# Editing an antibody against a Streptomyces inositol monophosphatase family protein

Our target, the Streptomyces protein: MDGALAGTGQAQPGHDPELAKRMGSAFAAMTNSTLYVRVSVPVTHQLAQVAAGRMDLHWQFDNVRSHAAGVLLVQEAGGVVTDIEGKPWELAGESYLAAAPGVHAAALEVLSAWAVG

Our starting antibody Fv, with heavy (HC) and light (LC) chains each numbered sequentially: VH: EVQLQESGPSLVKPSQTLSLTCSVTGDSKRAGLLSWIRKFPGNKLEYMGYITKKGSTYYHPSLKSRISITRDTSKNQHYLQLSSVTTEDTATYYCANLSLSYWGEGTLVTVSA VL: DIVLTQSPATLSVTPGDSVSLSCRASQSVRNLLHWYQQKSHESPRLLIKYASTLESGIPSRFSGSGSGTDFTLSINSVETEDFGMYFCQQANSYPFTFGGGTKLEIK

Predicted starting complex, target first:
Amino acid sequence: MDGALAGTGQAQPGHDPELAKRMGSAFAAMTNSTLYVRVSVPVTHQLAQVAAGRMDLHWQFDNVRSHAAGVLLVQEAGGVVTDIEGKPWELAGESYLAAAPGVHAAALEVLSAWAVG
Amino acid sequence: EVQLQESGPSLVKPSQTLSLTCSVTGDSKRAGLLSWIRKFPGNKLEYMGYITKKGSTYYHPSLKSRISITRDTSKNQHYLQLSSVTTEDTATYYCANLSLSYWGEGTLVTVSA
Amino acid sequence: DIVLTQSPATLSVTPGDSVSLSCRASQSVRNLLHWYQQKSHESPRLLIKYASTLESGIPSRFSGSGSGTDFTLSINSVETEDFGMYFCQQANSYPFTFGGGTKLEIK
């Protein structure tokens, strides 16, 4: 993934400190493994960019219900969408990772190495 | 360093189930995400499938009716089962990480009467 | 499935020669194309990832180029340890697929 363009959104201010810690850990892992990481909203733009092949991967740790249309766009384009741990995406899930298959595989490995304890 | 080692019977009879184990040593914290690949005589490589930490699997469509990939995280072991084998399943079988950047040593399985 | 066609099937060279190996995909794989070396009685070794990125620990005489459907692995000044099989692999779509290989052999 050294040449990959990665993206994520930011968590809402004043919320769960454990979520903020998980976001920070994932960001560190991704910045060590990709060309660069974009942090921006709205995240549906990033999902559309993944579907169009303009962004290589996108991950998120919150409120996946509002992103369902973007997830479908990625899947229709041949991409893979799972949670951060590789479980197929579902509406009630708490996280997601969207990318083309080979990038998705590499990203899961990166995120799994940081998920210790 | 993570090290991967395949093991199991080197000879399997037609119609039986081929069963292999991949043992993960070294950095076991990254264990739990593995792929299986096989190399046929004649240097043809075939991606067989993967399993994730949560047990989600992907299987090559041509193998989906016969393949099972499982794991035991307490033993740092992953398992490949391929049922109803024929001589066409004769190959060297490898386990590798999900992105295929490091591979086990491989084990030759011959399917013969 | 995405078919990867490698050419030539066999390449006979003398140590010190520079060579190029071709991999052509049946449809675009973007830059999601990897190159592996496999010597006799060894497992595949990743050389080049994402078409052009050299894997850590791989000698700089190896390089990769291309995007879309046409890819090249180049070896500048072949050494005796470089003889063996070379495979390309696409990571654009599941199932991942491999080329049929190029055998690099001593002339």

Every structure and binding effect here was predicted by computer, not measured in a laboratory.

## HC T52D

Against the target, the HC T52D mutant was predicted to perform far worse than the running best, our starting design. HC Thr52, in CDR-H2, had rested against target Gly86; with aspartate, the antibody could not be placed reliably. A negative charge probably sat poorly so near target Glu85.

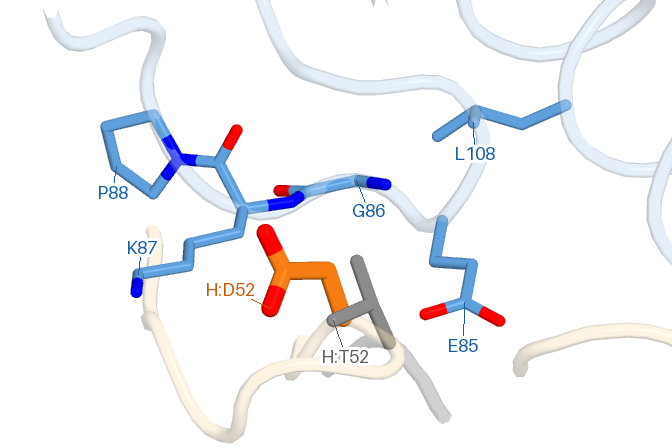
HC T52D overlaid on the earlier pose near target Glu85 and Gly86, with the old side chain gray, the new one orange and target residues blue. Here and below, any dashes link polar atoms that lie close in one sampled model; a bond that most other predictions lack is treated as absent in the text.

## HC L33R/LC Y50V

With HC L33R/LC Y50V, predicted recognition deteriorated sharply. HC Leu33, in CDR-H1, had leaned on target Glu109, while LC Tyr50, in CDR-L2, touched target Met1 and hydrogen-bonded to its backbone. You might have expected arginine to pair with the glutamate, but no dependable complex emerged, and we could not separate the two edits.

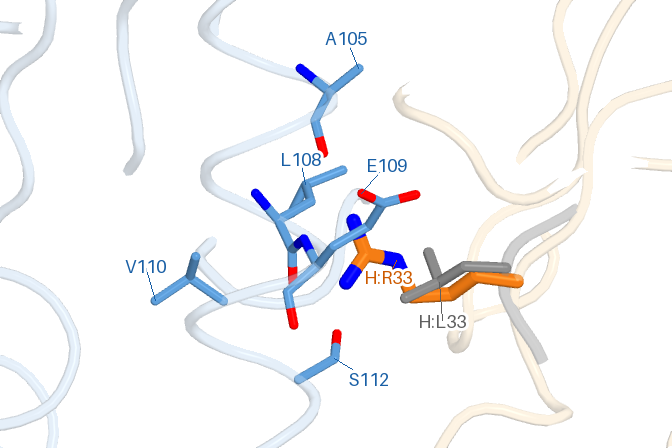
HC L33R overlaid on the earlier pose near target Leu108 and Glu109.

## HC R30S/LC N92L

The sequence containing HC R30S/LC N92L was predicted to bind more tightly, and it became the running best. In CDR-H1, HC Arg30 had grazed target Ala113, and serine grazed Ser112 instead. In CDR-L3, LC Leu92 brushed target Ala100 and Pro101, just as asparagine had. Elsewhere, HC Ser99 gained contact with target Ala105. Perhaps the interface settled more snugly, but neither edit could claim the credit alone.

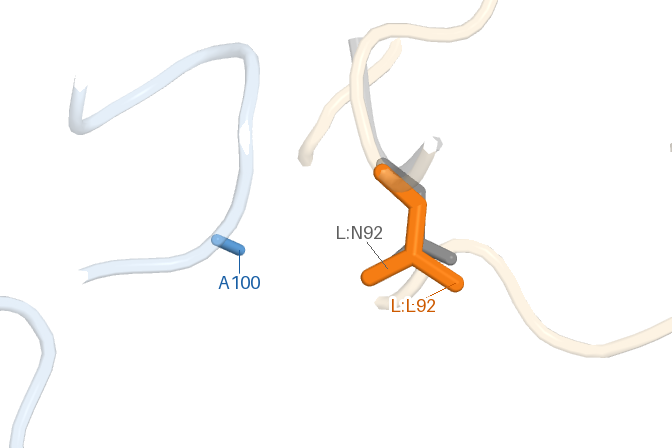
LC N92L beside target Ala100.

## HC S30R/LC Y50L

What HC S30R/LC Y50L did to predicted binding was weaken it greatly. HC Ser30 had skimmed target Ser112 and LC Tyr50 had lain against target Met1; now the pose was uncertain. Since our starting design had accommodated HC Arg30, suspicion fell mainly on losing the tyrosine.

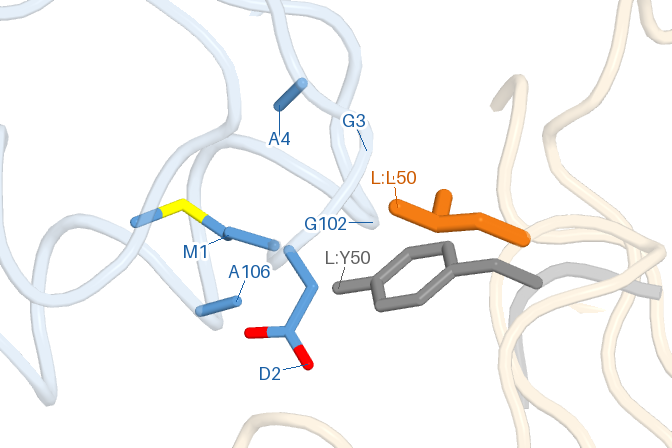
LC Y50L near target Met1, Gly102 and Ala106.

## HC S99G/LC L92V

There was reason to expect that HC S99G/LC L92V made binding weaker. HC Ser99, in CDR-H3, had nestled against target Ala105 and Ala106 and hydrogen-bonded to Glu109 through both side chain and backbone. Glycine kept only the backbone bond. LC Val92 still brushed target Ala100 and Pro101, and now Gly78, so the missing serine contacts seemed the likelier cause.

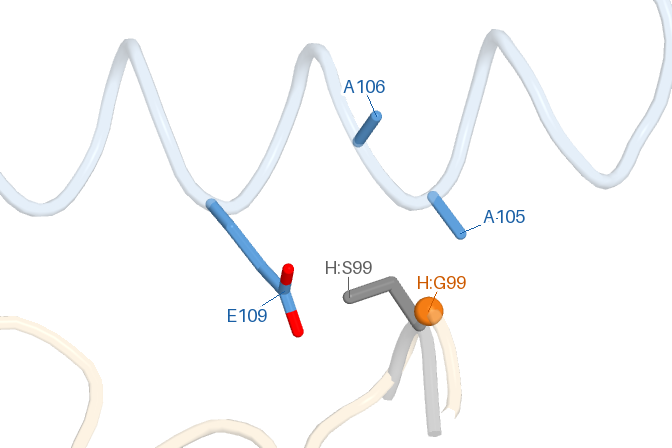
HC S99G beside target Ala105, Ala106 and Glu109.

## LC R30G

Once LC R30G was introduced, the modelled antibody bound more loosely. LC Arg30, in CDR-L1, had formed a salt bridge with target Asp56, whereas glycine made no lasting contact. With nothing else edited, we could reasonably infer that the charge pair was useful.

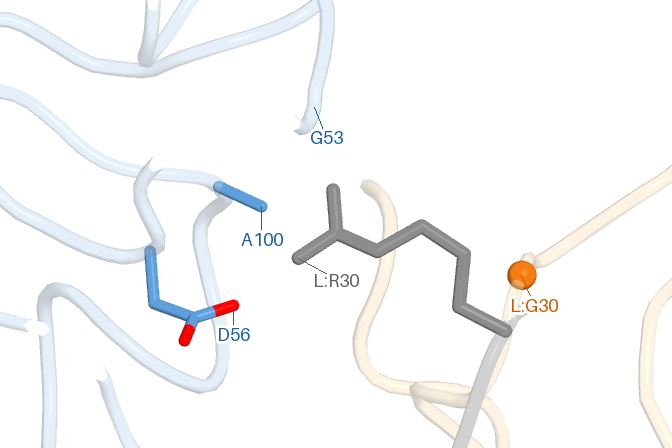
LC R30G near target Gly53, Asp56 and Ala100.

## LC S93M/Y94M

The LC S93M/Y94M mutant was predicted to outperform the running best, and we carried both CDR-L3 edits forward. LC Ser93 had only grazed target Pro101; methionine also reached lightly to Ala77 and Gly78. LC Tyr94 had contacted target Val80 and Pro101, and its replacement kept just Pro101. Meanwhile, LC Arg30 came to rest on target Gly53. Flexible, nonpolar side chains may have suited this uncharged patch, though neither edit was tested alone.

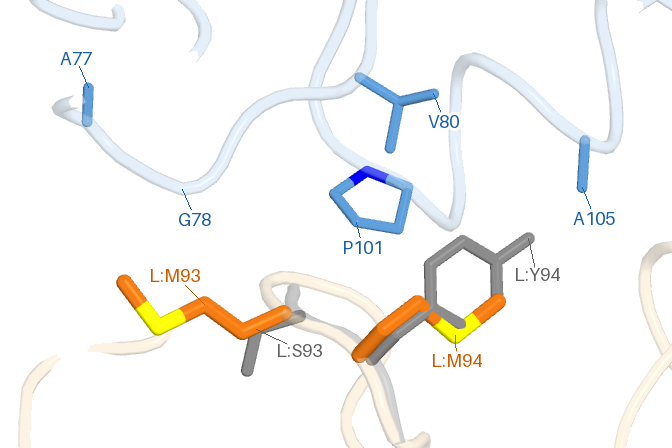
LC S93M/Y94M near target Ala77, Gly78, Val80 and Pro101.

## HC L98F/LC M94W

When HC L98F/LC M94W was made, computed recognition fell steeply. HC Leu98, in CDR-H3, had fitted against Ala105, Leu108 and Glu109 on a target helix, its backbone hydrogen-bonding to Glu109. LC Met94 had covered target Pro101. The mutant found no convincing position, perhaps because one or both rings crowded the interface.

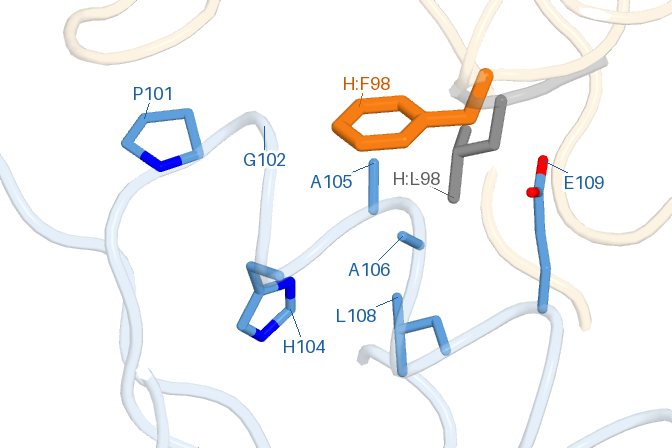
HC L98F overlaid on the earlier pose near target Ala105, Leu108 and Glu109.

## LC R30L/Y50F

The sequence containing LC R30L/Y50F was predicted to bind much more loosely. LC Arg30 had lain against target Gly53, and LC Tyr50 against target Met1; afterward, we had no trustworthy pose. Leucine removed the charge that had earlier paired with target Asp56, and phenylalanine kept the ring but lacked the hydroxyl. Either loss could have mattered.

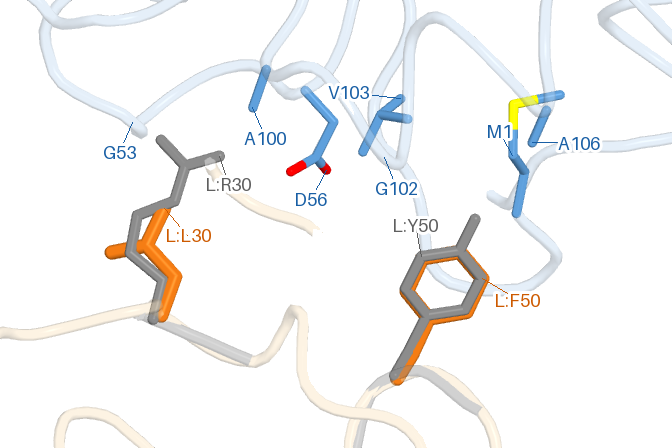
LC R30L/Y50F overlaid on the earlier pose near target Met1, Gly53 and Asp56.

## LC Y50R

LC Y50R weakened predicted binding drastically. Trading the ring beside target Met1 for a flexible, charged chain was enough to leave the complex undefined. Together with the valine, leucine and phenylalanine mutants, this suggested a preference for tyrosine itself, although its modest contact hardly explained so large an effect.

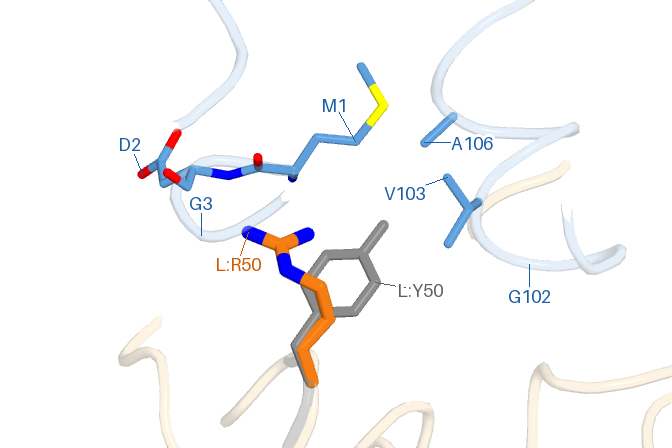
LC Y50R overlaid on the earlier pose near target Met1, Asp2 and Val103.

## HC L98Y

We had reason to expect much weaker binding from HC L98Y. Leucine's fit against target Ala105, Leu108 and Glu109 gave way to an unreliable pose. This time an aromatic residue was the only edit, which supported the idea that a ring fitted badly against this helix.

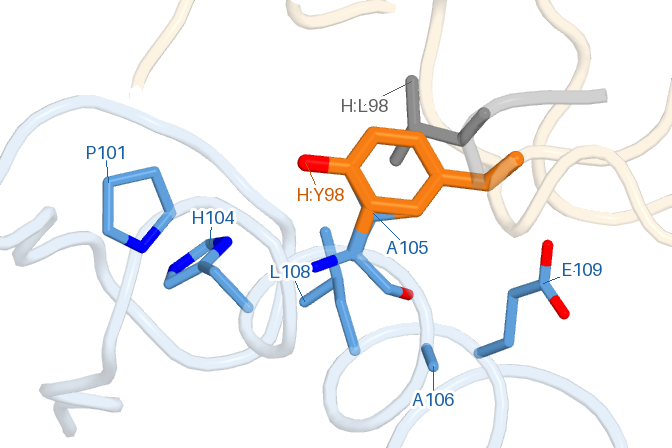
HC L98Y near target Ala105, Leu108 and Glu109.

## HC T52S/LC L32V

With HC T52S/LC L32V in place, the modelled antibody bound far more loosely. HC Thr52 had met target Gly86, and LC Leu32, in CDR-L1, had met target Val103. Each edit removed just one carbon, yet the placement became doubtful. Shorter side chains may have left gaps, but we could not tell which mattered.

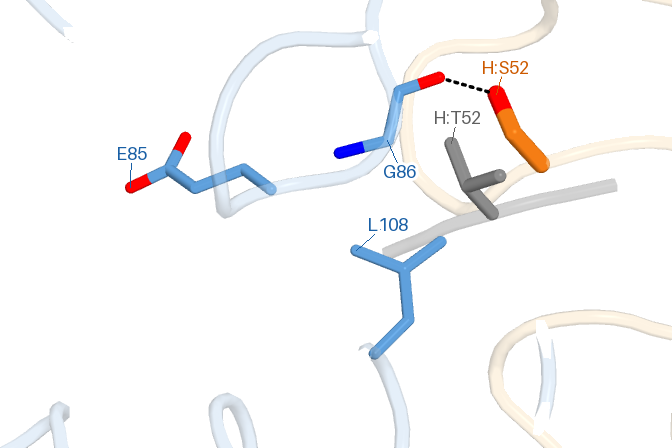
HC T52S near target Glu85, Gly86 and Leu108.

## HC S99G

On its own, HC S99G was predicted to perform far worse than the running best. Serine had held target Ala105, Ala106 and Glu109, and glycine gave no credible complex, probably through lost contacts and a floppier loop. The earlier glycine mutant had suffered less, but it differed at LC positions 92 to 94, and the contacts did not explain the gap.

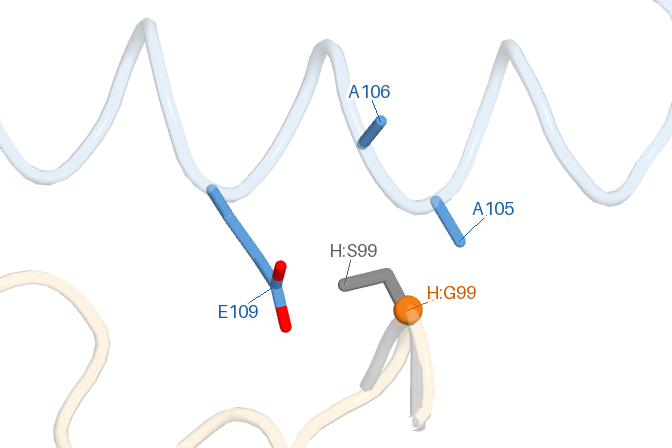
HC S99G near target Ala105, Ala106 and Glu109.

## HC L98I/LC A91S

Predicted recognition deteriorated badly with HC L98I/LC A91S. HC Leu98 had lain along the target helix, and LC Ala91, in CDR-L3, had made a backbone-to-backbone hydrogen bond with target Gly102. The mutant could not be positioned with any certainty. Isoleucine's branch close to the backbone, or serine's added hydroxyl, may have disturbed the fit.

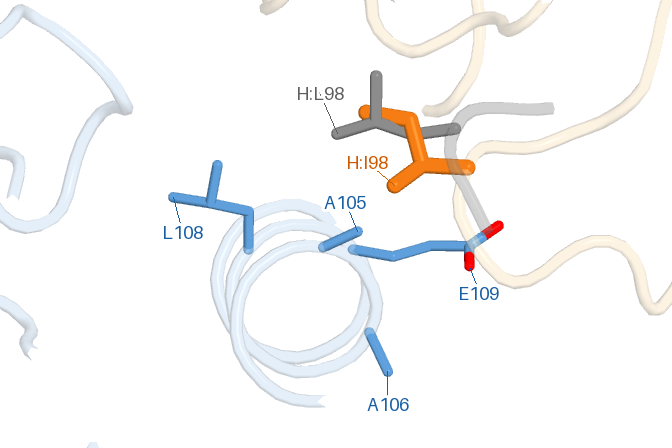
HC L98I near target Ala105, Leu108 and Glu109.

## HC T52V

The sequence containing HC T52V was predicted to bind more tightly, and it became the running best. Valine rested against target Gly86 just as threonine had, keeping the branched shape while swapping a hydroxyl for a methyl. Recall that aspartate had fared badly here, as had serine in a double mutant. We inferred that this spot preferred a compact, nonpolar branch.

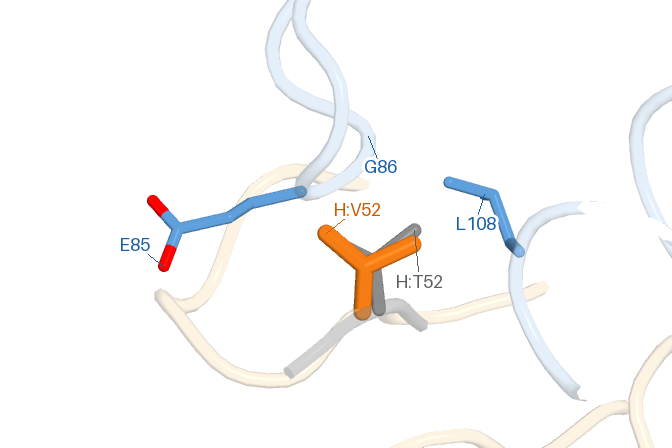
HC T52V near target Glu85, Gly86 and Leu108.

## The resulting design

Our overall best carried HC R30S/T52V and LC N92L/S93M/Y94M. It was predicted to bind far better than the start, with a confidently modelled interface.

Here was its sequence: VH: EVQLQESGPSLVKPSQTLSLTCSVTGDSKSAGLLSWIRKFPGNKLEYMGYIVKKGSTYYHPSLKSRISITRDTSKNQHYLQLSSVTTEDTATYYCANLSLSYWGEGTLVTVSA VL: DIVLTQSPATLSVTPGDSVSLSCRASQSVRNLLHWYQQKSHESPRLLIKYASTLESGIPSRFSGSGSGTDFTLSINSVETEDFGMYFCQQALMMPFTFGGGTKLEIK

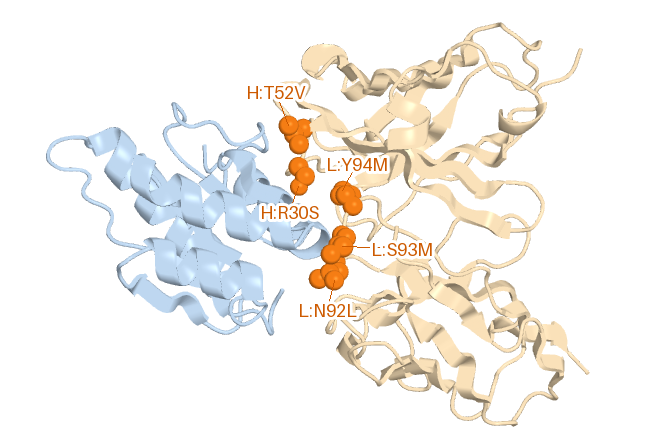
The whole final complex, with the target pale blue, the antibody pale orange and side chains differing from the start as orange spheres.

## What this target wanted from a binder

So what did the predictions favor? At the center, HC Asn97, Leu98 and Ser99 hydrogen-bonded to target Glu109, with HC Leu33 alongside and the HC Lys29 backbone bonding to target Ser112. Position 98 favored leucine, and position 99 a small hydroxyl-bearing side chain.

Around target Pro101, Gly102 and Val103, the favored design offered nonpolar LC Leu32, Met94 and Phe96, plus a backbone bond from LC Ala91. HC position 52 favored valine against target Gly86. Positive charges met the target's acids: HC Lys54 with Glu85, and LC Arg30 with Asp56.

The predictions argued against rings at HC 98, aspartate at HC 52, and glycine at HC 99 or LC 30. They also favored keeping LC Tyr50: although it was not among the final model's main contacts, every mutant replacing it fared far worse.